An aspartate on a loop beside a helix is the most distinctive residue of this site on the phage gp6-like head-tail connector protein from Laribacter hongkongensis. The binder is a 94-residue helical minibinder. All structures and effects on binding described here are computational predictions, with nothing measured.

Target sequence: MAEPVTLEEARLHLRVDHTDEDALIGSLIIAARELAEHETGRVFSTDWPAGDVPASIRQWMLLTIGTLYANRETLVQGQQTELPRSVCDGLLDPWRTYT

Starting design: SEEEDERRLAEISREFRELWREFGGLRRARDASPEEREEFRRRFRRLAREYYELYGRLSRRARRARRPPPRILDDPELQRLFARLMVLYIRLRQ

The two are predicted to dock like this:
């Protein structure tokens, strides 16, 4: 299964106009997907085998990728610039499972 | 130099594997101690900053030279390892 966010989509969101960091950005895409799967309690390849992951989850992933990419010093210093939790939860809450 | 950057990046890759070996199981424990969280976060932050810096330098240098980036930058194992450590780093903030 392909990742819900492609490298091309991530580069566009990050405003990156080259492919030099594709492997690094690829790592961020993987991390964002694993985080979203953890938060929702889902395996996306099982729940959406055609790759049609809901738009709100894809938006959450893009925001997470942007945060990790743009705020590398925040990661190093242990602080993060994040959206308010209510906004982030609102993107994922409709898709959470409670099994 | 480029050779030094590549050697250091290979060393960082090994340090990421060591870090995952030592702390990758904390997810299963659920009750990681504050000391374990702080040690992991401190070590990962230091390595991650250096990784970002080396990756950026090597990638830009290869682009200017119109050459493929060094093979270590395109290593799928390193990509997945870094992603897993990042996930652990974020989850242990809670």
């Amino acid at each position: 299964m392909a990742e819900p966010v492609t490298l091309e989509e991530a580069r566009l969101h990050l405003r990156v106009d080259h492919t030099d960091e594709d492997a690094l950005i690829g790592s961020l895409i993987i991390a964002a997907r694993e985080l979203a799967e953890h938060e929702t309690g889902r395996v996306f390849s099982t729940d959406w085998p055609a790759g049609d992951v809901p738009a709100s989850i894809r938006q959450w992933m893009l925001l997470t990728i942007g945060t990790l990419y743009a705020n590398r010093e925040t990661l190093v210093q242990g602080q993060q610039t994040e959206l308010p939790r209510s906004v982030c939860d609102g993107l994922l809450d409709p898709w959470r499972t409670y099994t | 130099s480029e050779e030094e950057d590549e050697r250091r990046l290979a060393e960082i890759s090994r340090e990421f594997r060591e870090l995952w070996r030592e702390f990758g199981g904390l997810r299963r424990a659920r009750d990681a101690s504050p000391e374990e969280r702080e040690e992991f976060r401190r070590r990962f932050r230091r390595l991650a900053r250096e990784y970002y810096e080396l990756y950026g330098r090597l990638s830009r240098r290869a682009r200017r030279a119109r050459r493929p980036p060094p093979r270590i930058l395109d290593d799928p194992e390193l990509q997945r390892l870094f992603a897993r450590l990042m996930v652990l780093y974020i989850r242990l903030r809670q």

The binder's second helix meets that aspartate, target D20, through S59 and R63. Its third helix lies along the target's S27, I30, A31, L35 and H38. Substitutions always refer to the binder, and each round modifies the current lead.

In the Y52H/Y89K variant, predicted recognition of the target improves over the starting design. On the second helix, H52 gives up target L24 and L75, keeps R72 and hydrogen-bonds to E73. On the third, K89 leaves target L75 and only grazes T74 and Q80. Binder R84 also gains a salt bridge to target E34. The pair carries forward, with neither substitution separately credited.

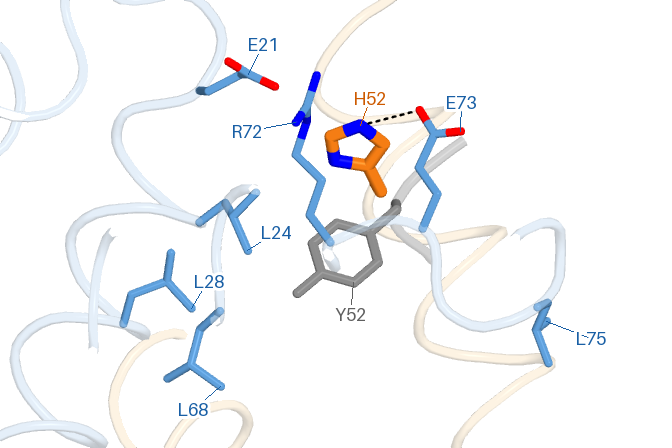
Y52H near target L24, R72, E73 and L75, with the old side chain gray, the new one orange and target residues blue. These views use one predicted model apiece and draw its polar contacts as dashes; the text goes by what most predictions agree on, which may be fewer bonds.

R60K/R84E probably makes a far worse binder. R60 rests against target D20 in the current lead, and R84 pairs with target E34, but the variant has no reliable pose. Placing a glutamate opposite E34 plausibly turns attraction into repulsion.

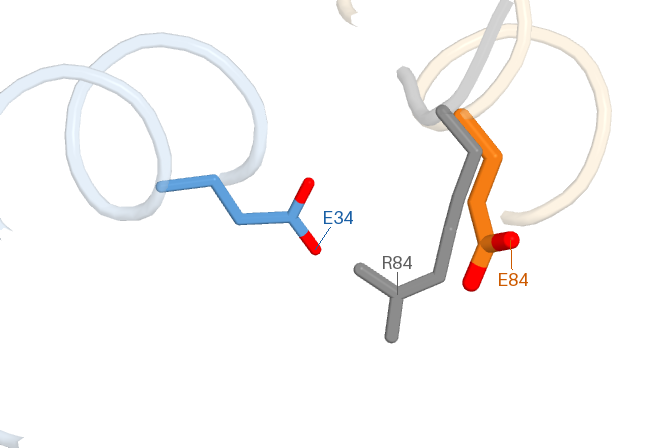
R84E beside target E34, with the variant overlaid on the earlier pose.

The computed verdict on R60H/F82L is greatly reduced binding. The pair replaces the arginine at target D20 and the third-helix ring against target L24 and S27. No dependable placement emerges, so lost charge and lost aromatic surface both remain possible causes.

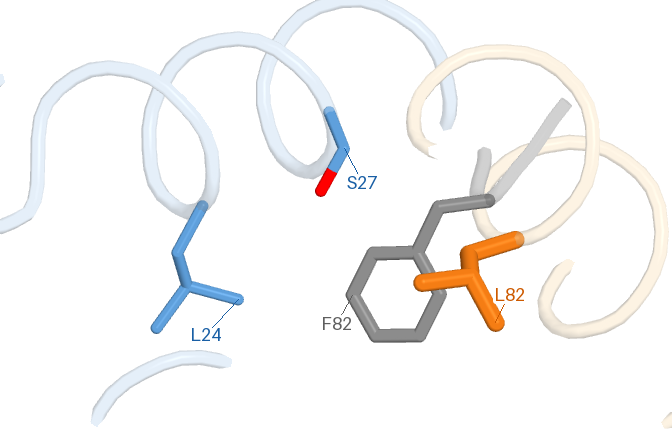
F82L with target L24 and S27.

R63M/I90T is predicted to underperform the current lead by a wide margin. Methionine cannot replace R63's salt bridge to target D20, and threonine offers target L35 less nonpolar surface than I90. Either could explain why the variant finds no convincing pose.

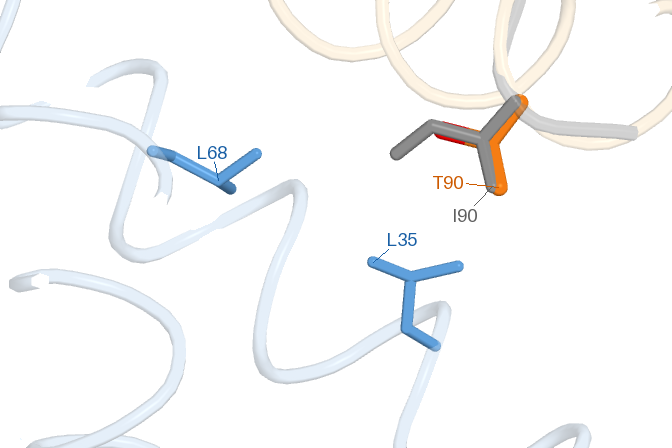
R63M/I90T overlaid on the earlier pose, showing I90T with target L35 and L68.

Following Y55T, the binder is expected to bind more strongly. The second-helix tyrosine touches target D20, E21 and A23 and hydrogen-bonds to the A23 backbone. Threonine keeps only the A23 contact, and binder S59 loses a hydrogen bond to D20. Fewer contacts do not explain a gain, though a smaller side chain may let the helix seat more comfortably. Y55T joins the current lead.

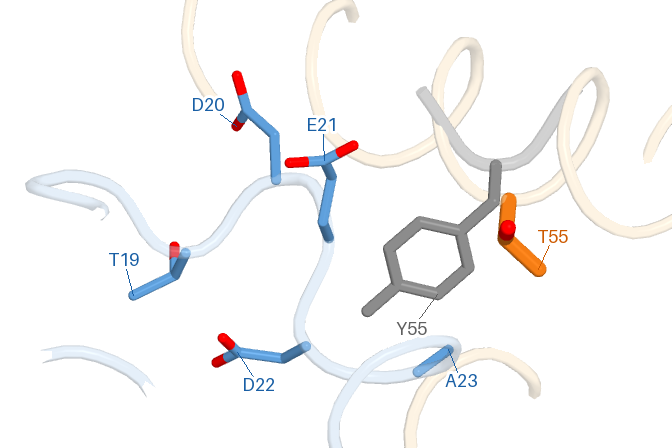
Y55T beside target D20, E21 and A23.

In terms of predicted binding, R80Y/R91E is a large step backward. On the third helix, R80 lies against target I30 and R91 against H38, and both replacements barely reach these partners. Exchanging two positive charges for a neutral ring and an acid may suit the surface around target E34 poorly.

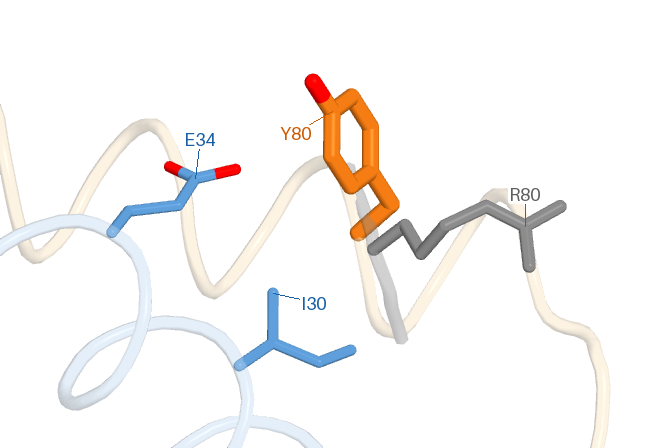
R80Y with target I30 and E34.

With I12L, modelled recognition is poorer than in the current lead. Neither side chain at this first-helix position holds a steady target contact. Elsewhere, binder M86 trades target S27 and L28 for L68, F82 leaves S27, and Y51 gains a hydrogen bond to it. The effect is presumably indirect, through the packing of the binder's helices.

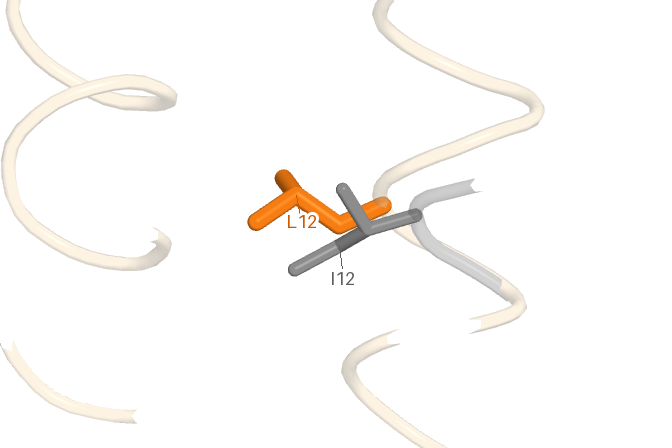
I12L, with no target residue close enough to draw.

Y51K/H52K probably gives a much worse binder. These second-helix rings sit lightly on the target, Y51 at A23 and S27, H52 at E21, L24 and R72. The variant has no trustworthy pose. Flexible lysines may fit less well than rings, and one would bring positive charge near target R72.

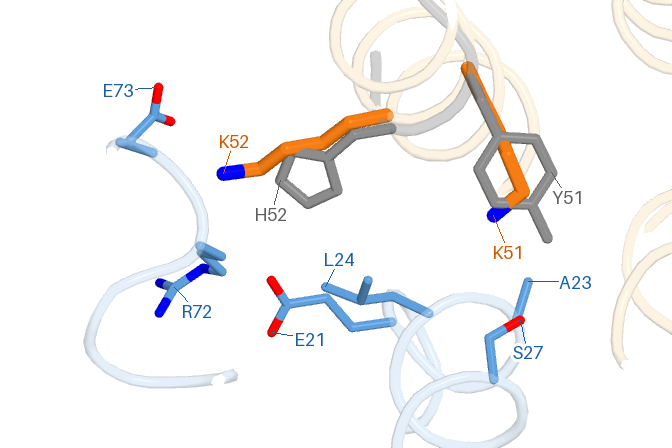
Y51K/H52K overlaid on the earlier pose, near target E21, A23, L24, S27 and R72.

The predicted verdict on R45Q/R91N is essentially unchanged binding. Q45, on the second helix, keeps target V76 and adds Q77, while N91 leaves target H38 and just brushes L35. Neither arginine appears essential, but the pair is not kept.

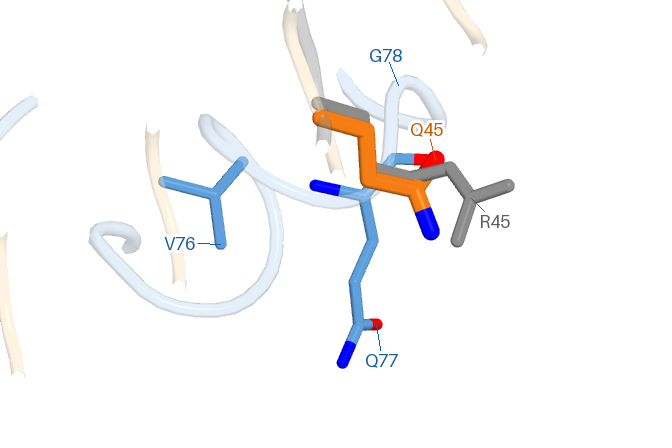
R45Q with target V76, Q77 and G78.

M86L outperforms the current lead in the prediction. The third-helix methionine touches target S27, L28 and L75, whereas leucine touches only L75. A shorter, less flexible hydrophobe may fit this space better, although the contacts alone do not show why. M86L carries forward.

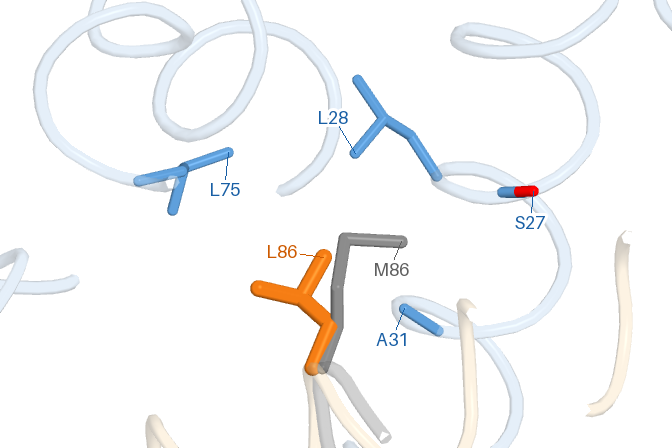
M86L among target S27, L28, A31 and L75.

After H52Y/R93H, the binder is predicted to hold the target more strongly. The restored tyrosine turns glancing contacts into hydrogen bonds with target E21 and R72 and packing against L24 and R72. At the end of the third helix, where R93 has no steady partner, histidine meets target Q80 and hydrogen-bonds to E82. Binder Q79 also picks up target G26. Either substitution could drive the gain, and both are kept.

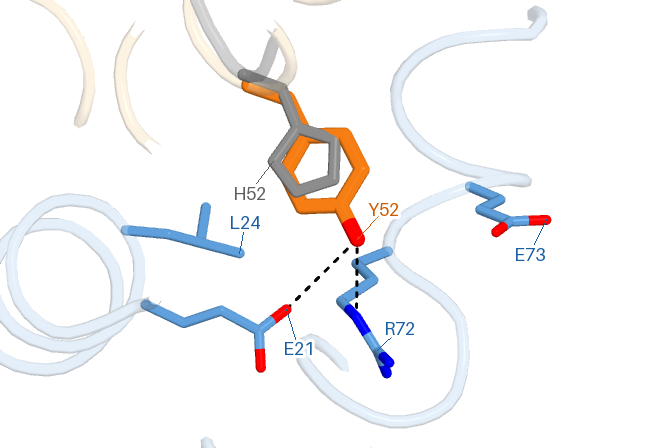
H52Y with target E21, L24, R72 and E73.

For modelled binding, S59G/K89Y is neither a clear gain nor a loss. Glycine drops the serine's hydrogen bond to the target D20 backbone, while Y89 replaces the lysine's faint contacts with one to target L83. Binder H93 loses its bond to target E82. These changes may offset each other, and the current lead stands.

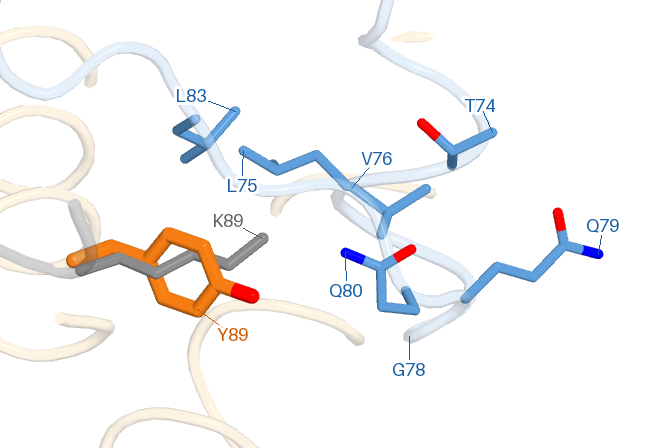
K89Y near target L75, Q79, Q80 and L83.

In the Q79A/V87I variant, predicted recognition is poorer. On the third helix, A79 keeps the backbone hydrogen bond to target S27 but loses G26. I87 meets target A31 and L35 as valine does, yet binder I90 loses L35 and H93 its bond to E82. The shortened side chain at 79 or crowding at 87 could be responsible.

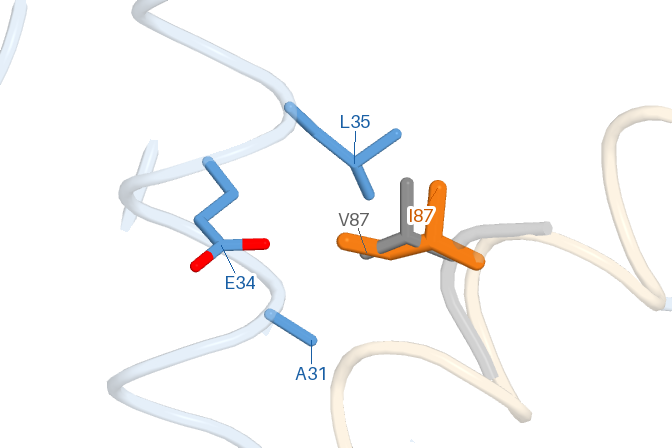
V87I with target A31, E34 and L35.

R46A is probably neutral for binding. Neither side chain at this second-helix position steadily touches the target, which fits the outcome. It is not adopted.

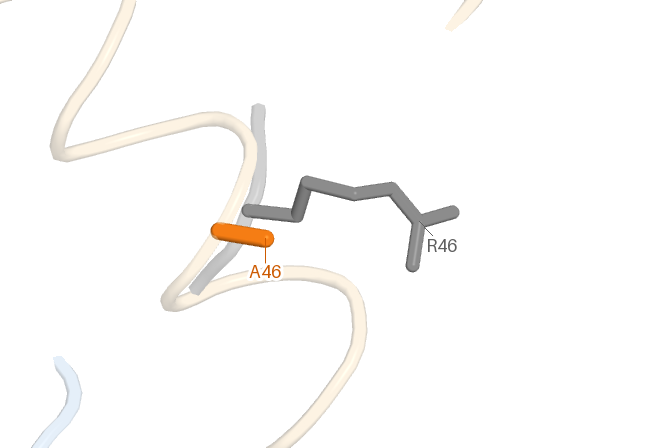
R46A, with no target residue near enough to show.

The computed verdict on F82Y/I90W is reduced binding. Y82 adds target L24 to S27, and W90 adds L68 to L35 and L83. However, binder R45 loses target G78 and H93 its bond to E82. The larger side chains may gain local contact at the expense of the overall fit.

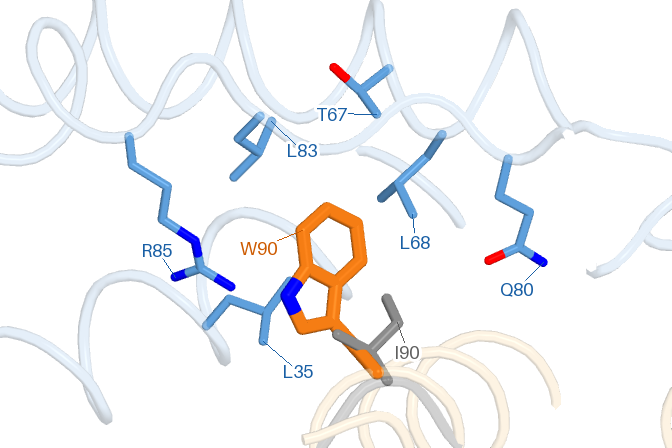
I90W among target L35, L68 and L83.

R45L/R84K roughly matches the current lead in predicted binding. L45 keeps target G78 but loses Q77, while K84 forms a salt bridge with target E34, which R84 by now only skims. Binder R80 loses target I30 and L86 loses L75, perhaps cancelling any benefit. The pair is left behind.

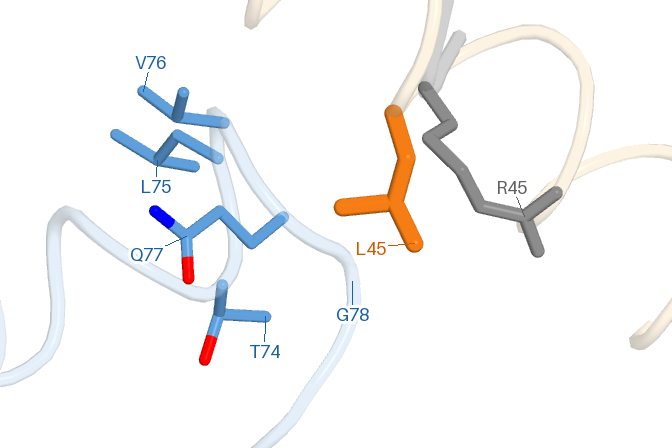
R45L beside target V76, Q77 and G78.

Following Q79M, the binder is expected to bind far more weakly. The backbone hydrogen bond to target S27 survives, but the G26 contact goes. The second helix also loses the Y51 bond to target S27, the S59 bond to the D20 backbone and the R45 contact with Q77. Glutamine may therefore help position both helices in a way methionine cannot.

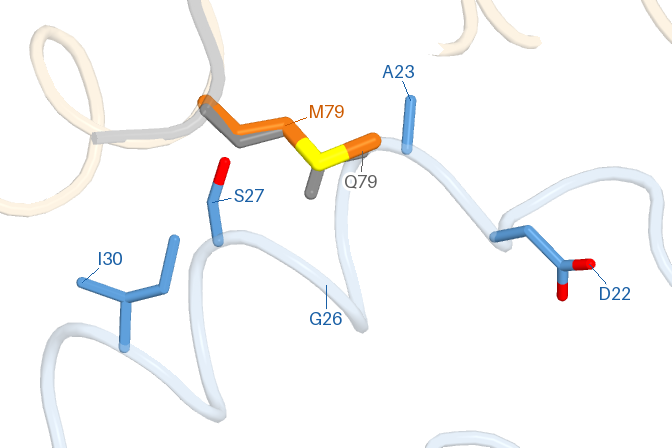
Q79M near target A23, G26, S27 and I30.

The best design is the lead produced by H52Y/R93H. It carries Y55T, M86L, Y89K and R93H, with position 52 back at tyrosine. Its modelled interface is confident, and its predicted binding is far better than the starting design's.

Final design: SEEEDERRLAEISREFRELWREFGGLRRARDASPEEREEFRRRFRRLAREYYELTGRLSRRARRARRPPPRILDDPELQRLFARLLVLKIRLHQ

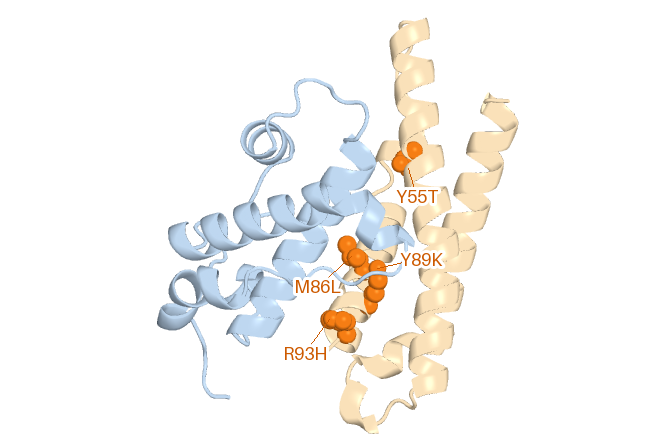
The final complex, target pale blue and binder pale orange, with side chains that differ from the start as orange spheres.

Against this target, the predictions favor two helices combining polar contacts with moderately sized hydrophobes. On the second helix, they favor arginines at 60 and 63 facing target D20, a small threonine at 55 against A23, and tyrosines at 51 and 52 that hydrogen-bond to target S27 and to E21 and R72, respectively. On the third, they favor Q79 at target G26 and S27, F82 at S27, L86 at L75, V87 and I90 around L35, and H93 reaching E82. Only the preferences at 55, 79 and 86 are isolated by single substitutions, and the rest depend on pairs and contacts.

Binder positions 45, 46, 59 and 89 appear more tolerant, as do lysine at 84 and asparagine at 91. The predictions argue against methionine at 79 and leucine at 12. On the weaker evidence of pairs, they also disfavor acids facing target E34 and H38, lysines at 51 and 52, and extra bulk around target L35.